# Mutating a nanobody against a bacterial UPF0033 domain-containing protein

The target, a bacterial UPF0033 domain-containing protein: MVWNSDSHYSNTSSGNNATGHDLECDLRGLRCPMNWVRAKVWLETLPAGSVVRLRLDDARGARELPRAAEAEGYAVLDVVHDAKANEWQILLEK

The starting nanobody, numbered sequentially rather than by an antibody scheme: QVQLVESGGGVVQAGGSLRLSCAASGSTDSIVIMAWYRQAPGNVRRLVAAIILKDGEKNYEDSVRGRFTISRDNAENTVSLQMNSLKPEDTAIYYCNVTLFDARRYTIYDSWGQGTQVTVSS

Folding the sequences together gives this model.
């Protein structure tokens, strides 16, 4: 299960050391509050300025997690609902 | 590389108390969250309580708040769940869970115990 998410436009495409743009945390299967708790612990390990994507399948989490992230000082860049994949994606900047 | 050993489950009458314990061993330096989950028959596994190791922040599922207390023994990498005022609806298999950080991949992953049965009779 453990892996780093990589971007389609990274110059190093095989890793994210120099780019850091497509970090992803899979939170599907988790309900509030654990989806935010897990996201927060992960985000705290990342460098400032990291742009990350959170994947959720909990509708309450999709509403509440952006608010919790803003309260902690993260910028919420986008919230996307992919109904076909039955998930939400939240784009954050640390 | 983390092994979890759970103990403390059993049968108890409503209103009673139990204390669950879970000892983590192996490569425990990567653990960032210790938690208890439970699964009643026919239901999905749900969080009961979690503790964040860095600052000791505790999180509880609403139905157990005020009745259950999660605690951690730093020296032993042991997490416990004190369960008071037990109700029949607390009947479930309780699982110890740890969340680990992989610094090489900047990812998090889980390790699970085998589960311990808690049965609350009315």
């Amino acid at each position: 299960m453990v892996w780093n998410s990589d971007s389609h436009y990274s110059n190093t495409s095989s890793g994210n050391n120099a780019t850091g743009h497509d970090l992803e945390c899979d939170l599907r299967g988790l309900r509030c509050p654990m989806n935010w708790v897990r996201a927060k612990v992960w985000l705290e390990t990342l460098p400032a300025g990291s742009v990350v994507r959170l994947r959720l399948d909990d509708a309450r989490g999709a509403r509440e997690l952006p608010r919790a992230a803003e309260a902690e000082g993260y910028a919420v860049l986008d919230v996307v609902h992919d109904a076909k994949a039955n998930e939400w994606q939240i784009l954050l900047e640390k | 590389q983390v092994q979890l050993v759970e103990s403390g489950g059993g049968v108890v009458q409503a209103g009673g108390s139990l204390r669950l314990s879970c000892a983590a061993s192996g490569s425990t330096d990567s653990i960032v969250i210790m938690a208890w989950y439970r699964q009643a028959p026919g239901n999905v596994r749900r969080l009961v309580a979690a503790i964040i190791l860095k600052d000791g922040e505790k999180n509880y599922e609403d139905s157990v708040r005020g009745r259950f207390t999660i605690s951690r023994d730093n020296a032993e990498n042991t997490v416990s769940l004190q369960m008071n005022s037990l109700k029949p609806e607390d009947t479930a298999i309780y699982y110890c869970n740890v969340t680990l950080f992989d610094a090489r991949r900047y990812t998090i992953y889980d390790s699970w115990g085998q589960g311990t049965q808690v049965t609350v009779s009315s």

All structures and binding effects here are computed predictions, and experiments might show otherwise.

## L53T/A103R

Neither Leu53 in the binder's CDR2 nor Ala103 in its CDR3 keeps a steady contact with the target. Is there any binding penalty from L53T/A103R?

None; the prediction is a bonus. Thr53 and Arg103 make no lasting contact either, so the contacts do not explain the gain. This mutant becomes the current lead.

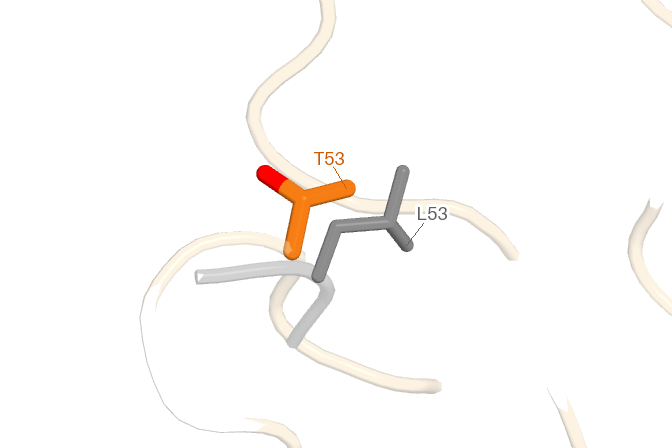
L53T, with the old side chain gray and the new one orange; target residues, blue in close-ups, are too distant to appear here. Only one of the repeated predictions is pictured each time, with dashes for its possible hydrogen bonds; a bond that most other predictions lack is treated as absent in the text.

## F101W/D110Y

In the binder's CDR3, Phe101 rests against target Trp42, Thr45 and Leu46, while Asp110 forms a salt bridge with target Arg38. Should F101W/D110Y be considered a gain-of-binding mutant?

No, it is predicted to lose binding. The nanobody docks differently, with Trp101 on target Pro33, and Tyr110 against target Lys40 and Glu72, hydrogen-bonding to the latter. Added bulk, the lost salt bridge or both may disfavor the original pose. The current lead stands.

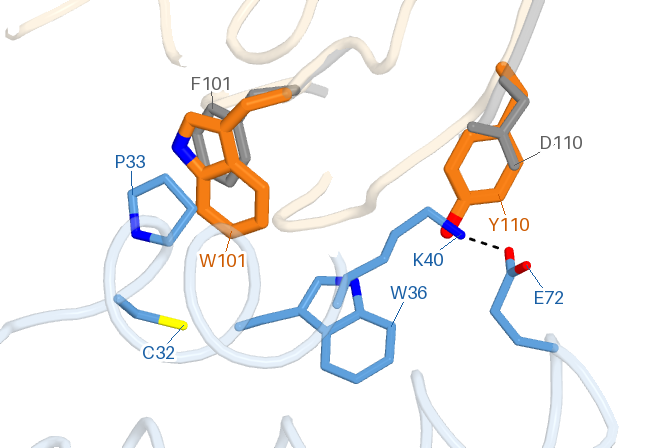
F101W/D110Y near target Cys32, Pro33, Trp36, Lys40 and Glu72, with the old binder laid onto the new pose.

## K54T

The binder's Lys54, in CDR2, only grazes target Glu44. Does K54T improve complementarity at the interface?

No, predicted binding worsens sharply, and the mutation is dropped. The mutant cannot be placed reliably on the target, so its contacts are unknown. Lysine may supply a useful attraction to the glutamate, since opposite charges interact even without close packing.

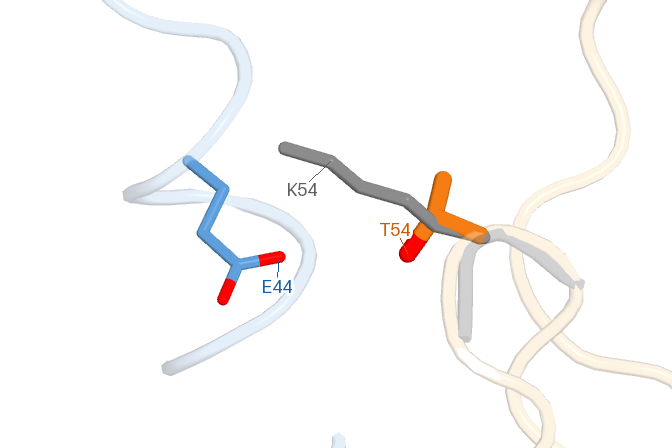
K54T beside target Glu44, with the mutant laid onto the earlier design's pose.

## E57A/N59S

In the binder's CDR2, Glu57 forms a salt bridge with target Lys40, and Asn59 brushes target Pro33 and Val37. Does E57A/N59S enhance binding?

No, it reduces computed binding. Ala57 has no steady contact, Ser59 keeps the same light ones, and the pose shifts so that binder Ala50 stops packing against target Met34. The missing salt bridge is a plausible cause, though the two mutations are not separated. Neither is kept.

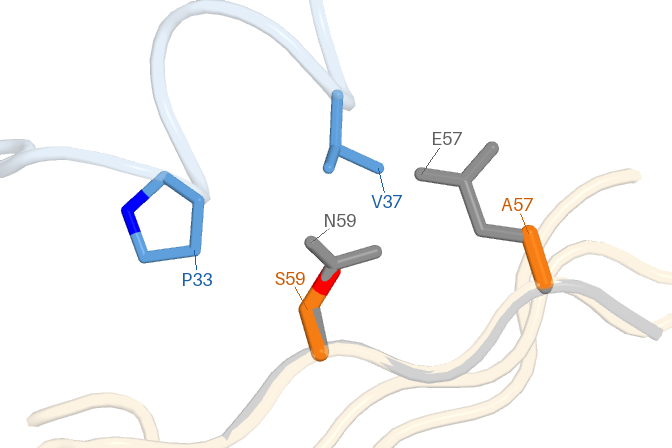
E57A/N59S near target Pro33 and Val37, with the old binder superimposed on the new pose.

## I108L

The binder's Ile108, in CDR3, lies against target Cys25, Arg38 and Trp42. What consequence would you predict from I108L for target engagement?

Stronger engagement is expected, and Leu108 joins the current lead. It stays against target Arg38 and Trp42 but leaves Cys25. As the pose shifts, binder Thr99 loses a hydrogen bond to target Arg38, and binder Tyr106 leaves target Pro47. A gain despite these losses suggests that shape matters: leucine branches farther from the backbone and may fit this surface more comfortably.

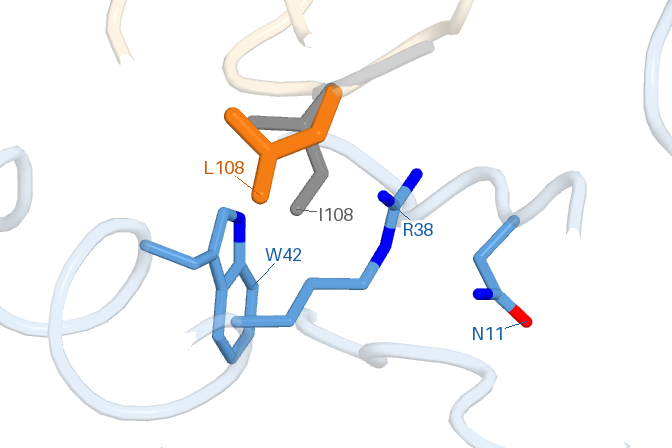
I108L with target Asn11, Arg38 and Trp42, the old binder overlaid on the new pose.

## V32R

Val32, in the binder's CDR1, makes a hydrophobic contact with target Val41. Does V32R carry a binding penalty?

None is predicted, and no bonus either. Arg32 still meets target Val41, which binder Leu108 also reaches in the shifted pose. Arginine's nonpolar stem probably stands in for valine. The current lead keeps Val32.

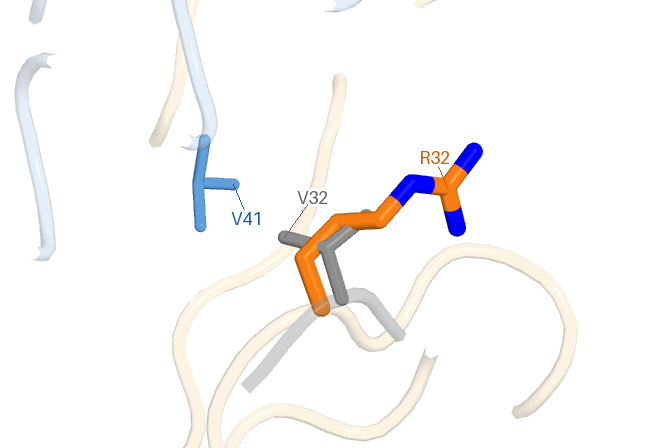
V32R beside target Val41.

## E57Q/T99Q

The binder's Glu57 pairs with the charge of target Lys40, while Thr99 in its CDR3 now only skims target Arg38. Does E57Q/T99Q count as a gain-of-binding mutant?

No, its modelled effect is about neutral. Gln57 hydrogen-bonds to target Lys40, and Gln99 both packs against and hydrogen-bonds to target Arg38. The pose shifts, bringing binder Ile33 onto target Val37 and giving binder Leu108 a backbone hydrogen bond with target Arg38. These contacts may simply offset the lost salt bridge. The current lead is unchanged.

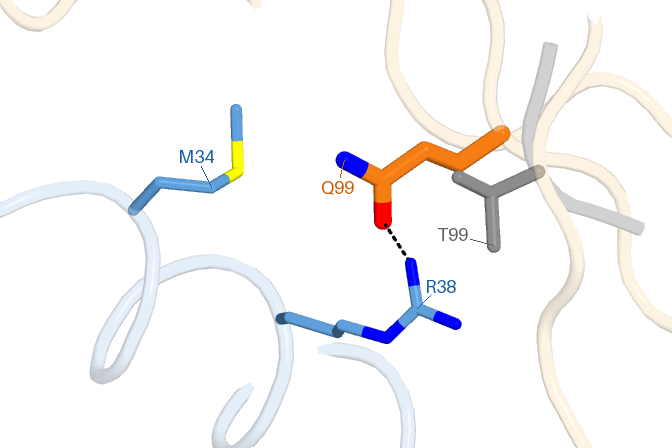
T99Q with target Met34 and Arg38.

## T107L

Thr107, in the binder's CDR3, makes only glancing contact with target Trp42. Does T107L improve the fit between the proteins?

No, predicted binding is essentially unchanged. The pose shifts and Leu107 settles against target Ala68, apparently exchanging one minor contact for another. Thr107 stays.

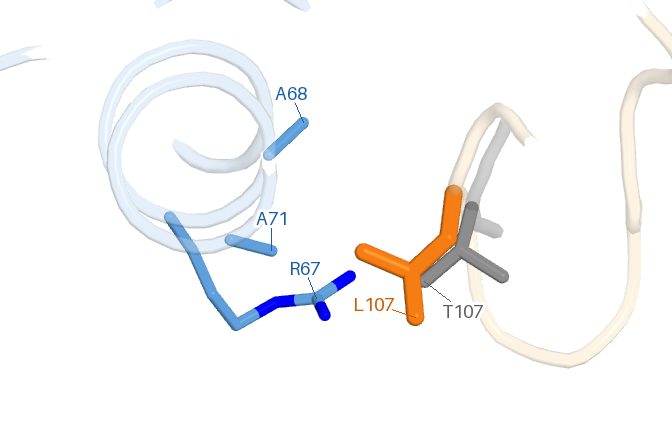
T107L near target Arg67, Ala68 and Ala71, with the old binder laid onto the new pose.

## I52V/Y106R

The binder's Ile52, in CDR2, sits against target Val37 and Val41. Its Tyr106, in CDR3, touches target Leu46 and makes a backbone hydrogen bond with target Trp42. Does I52V/Y106R enhance binding?

Yes, it enhances predicted binding, and both mutations are carried forward. In the shifted pose, Val52 packs only against target Val41. Arg106 preserves the tyrosine's contacts and adds a hydrogen bond to the backbone of target Thr45. A long hydrogen-bond donor may suit this helix end, where carbonyls are often exposed, although Val52 could also contribute.

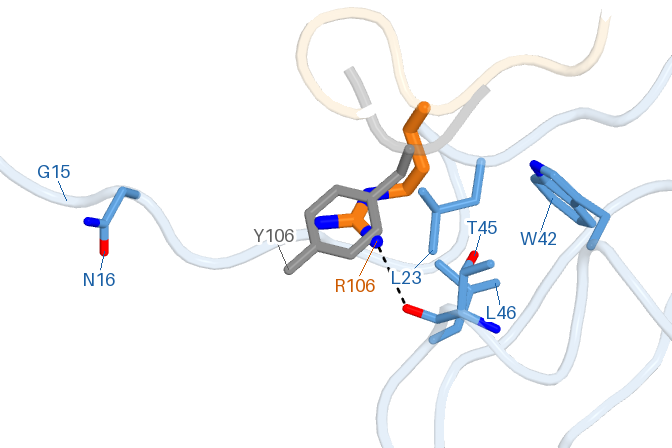
Y106R among target Gly15, Asn16, Leu23, Trp42, Thr45 and Leu46.

## L108V

The binder's Leu108 nestles against target Arg38 and Trp42. What should L108V do to target engagement?

Much weaker engagement is predicted. Val108 retains target Trp42 but no longer packs against Arg38, and a restored hydrogen bond from binder Thr99 to that arginine does not compensate. Valine is probably too short to span both target residues. The current lead keeps leucine.

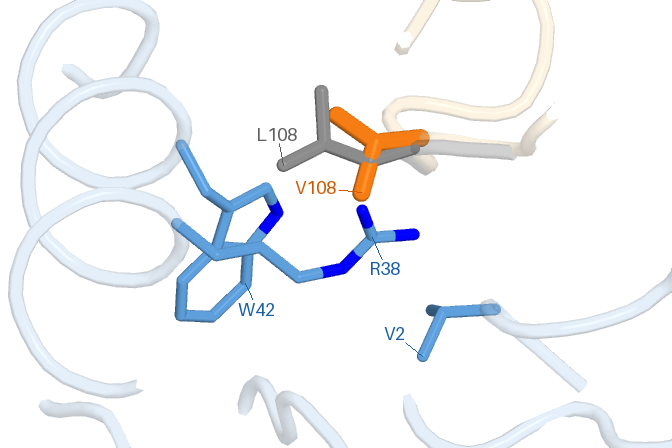
L108V with target Val2, Arg38 and Trp42, the old binder superimposed on the new pose.

## N59A/T99I

Binder Asn59 now rests on target Pro33, and binder Thr99 lightly touches target Arg38. Is any binding lost with N59A/T99I?

Computed binding shows neither penalty nor bonus. Ala59 still meets target Pro33, Ile99 packs against target Arg38, and binder Ile33 gains target Val37. Both positions seem tolerant, though opposing effects could be cancelling. Neither mutation is retained.

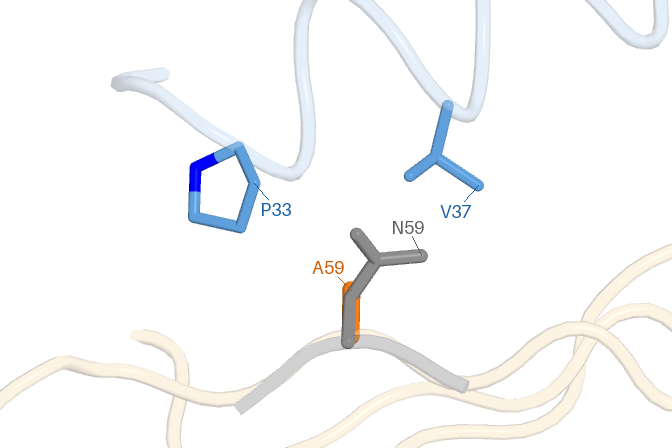
N59A beside target Pro33 and Val37.

## A50Y/Y109S

Ala50 in the binder's CDR2 scarcely reaches target Met34, and Tyr109 in its CDR3 only brushes target Arg38. Is A50Y/Y109S a gain-of-binding mutant?

Yes, it gains predicted binding and becomes the current lead. Tyr50 covers target Met34 and Val37, while Ser109 has no steady contact. The pose shifts: binder Ile33 gains target Val37 and Arg38, and binder Thr99 hydrogen-bonds to Arg38. Binder Arg46 also moves away from the like charge of target Arg31, although binder Val52 and Asn59 lose their packing. The ring plausibly fills space that alanine leaves empty, but its effect is not isolated from Y109S.

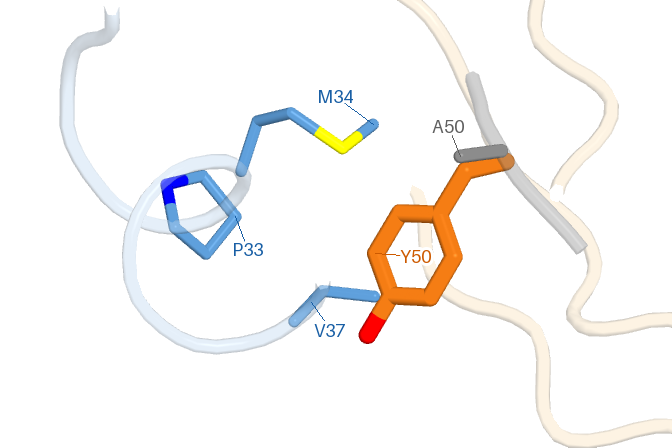
A50Y with target Pro33, Met34 and Val37.

## L108I

Binder Leu108 still lies against target Arg38 and Trp42. Does L108I improve complementarity in this setting?

No, modelled binding worsens, so leucine stays. Ile108 touches target Ser13 and Arg38 but loses Trp42, and binder Arg106 loses its backbone hydrogen bond with that tryptophan. New contacts, from binder Tyr37 and Asp110 to target His8 and from binder Thr107 to target Thr12, do not make up for this. Isoleucine and valine both branch next to the backbone, a shape that seems less suited to this site.

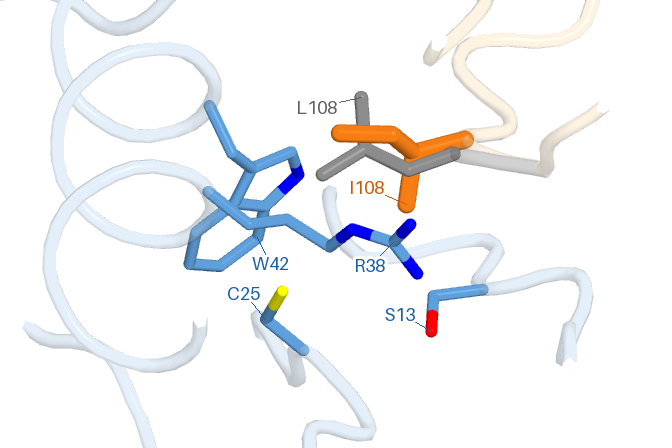
L108I with target Ser13, Cys25, Arg38 and Trp42, the old binder overlaid on the new pose.

## Y50S/R106K

Binder Tyr50 lies over target Met34 and Val37. Binder Arg106 touches target Leu46, hydrogen-bonds to the backbone and side chain of target Thr45, and has a backbone hydrogen bond with target Trp42. Does Y50S/R106K strengthen binding?

No, it is predicted to reduce binding. Ser50 hardly reaches target Met34, and Lys106 keeps only the backbone bond. The shifted pose restores binder Val52 to target Val41, but returns binder Arg46 to the vicinity of target Arg31 and breaks the bond from binder Thr99 to target Arg38. Losing either the aromatic ring or arginine's branched polar tip could explain the decline. Both mutations are discarded.

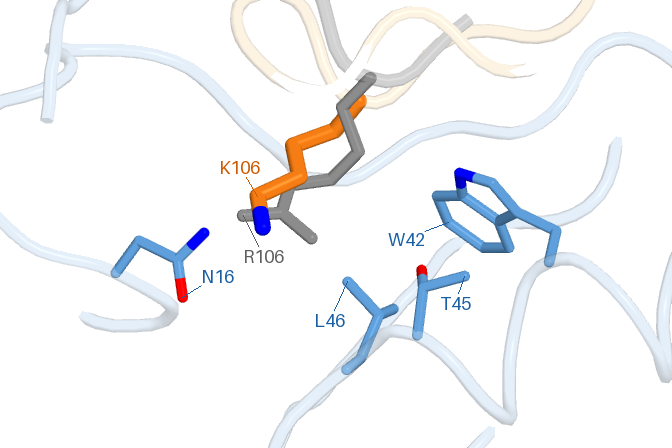
R106K with target Asn16, Trp42, Thr45 and Leu46.

## V52G/D110T

Binder Val52 grazes target Val37 and Val41, and binder Asp110 holds its salt bridge with target Arg38. How would you expect V52G/D110T to affect engagement?

The prediction is far weaker engagement, and the current lead stands. No dependable pose emerges from which to read contacts. Threonine cannot replace aspartate's charge, and glycine may loosen CDR2; either or both could be responsible.

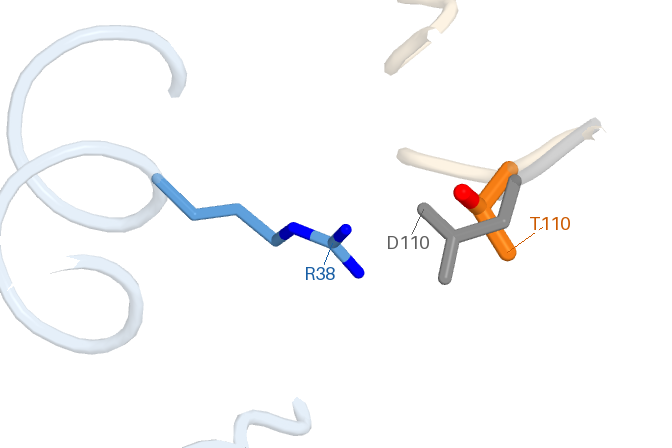
D110T beside target Arg38, with the mutant laid onto the earlier design's pose.

## Y50G/E57L

Binder Tyr50 covers target Met34 and Val37, and binder Glu57 forms a salt bridge with target Lys40. Is there a binding penalty from Y50G/E57L?

Yes, a large predicted penalty, and neither mutation is kept. Gly50 only skims target Met34, and Leu57 finds no steady partner. In the shifted pose, binder Val52 and Asn59 regain packing, but binder Leu47 leaves target Pro33, binder Arg106 loses its bond to the side chain of target Thr45, and binder Arg46 again approaches target Arg31. Removing the ring and the salt bridge together probably leaves CDR2 poorly anchored.

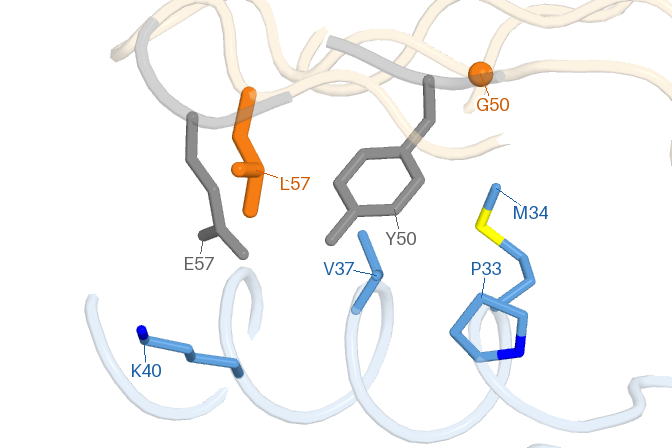
Y50G/E57L with target Pro33, Met34, Val37 and Lys40.

## What this target wants from a binder

The best design overall carries A50Y/I52V/L53T/A103R/Y106R/I108L/Y109S. It is predicted to bind far better than the starting nanobody, with a confidently modelled interface.

Its sequence: QVQLVESGGGVVQAGGSLRLSCAASGSTDSIVIMAWYRQAPGNVRRLVAYIVTKDGEKNYEDSVRGRFTISRDNAENTVSLQMNSLKPEDTAIYYCNVTLFDRRRRTLSDSWGQGTQVTVSS

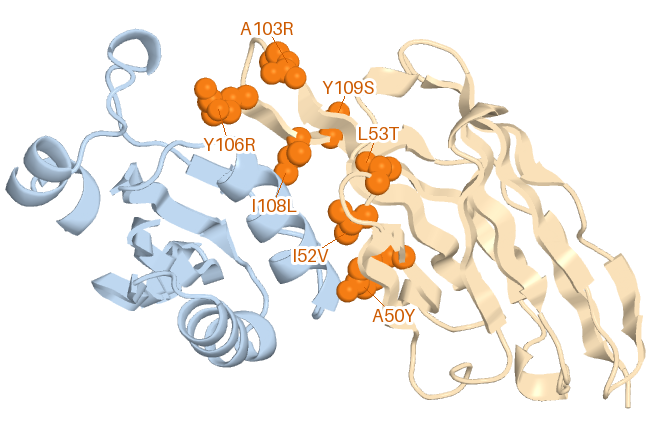
The final complex, with the target pale blue, the binder pale orange and side chains that differ from the start as orange spheres.

The predictions favor nonpolar cover for the target's helical face at Pro33, Met34, Val37 and Val41, supplied by binder Val32, Ile33, Leu47 and an aromatic Tyr50. In CDR3, the clearest preference is for leucine at 108, spanning target Arg38 and Trp42. Binder Phe101 rests on target Thr45, while binder Arg106 hydrogen-bonds to that threonine and touches target Leu46.

They also favor polar partners for the target's positive charges: binder Asp110 for Arg38, and binder Glu57, or perhaps glutamine, for Lys40. The evidence for binder positions 50, 57, 101, 106 and 110 comes only from paired mutations. Positions 32, 59, 99 and 107 appear to allow some variation.

In the binder, the predictions argue against isoleucine or valine at 108, small residues at 50, nonpolar residues at 57 and loss of the acid at 110. They also warn against replacing Lys54 with threonine, however slight the lysine's contact looks.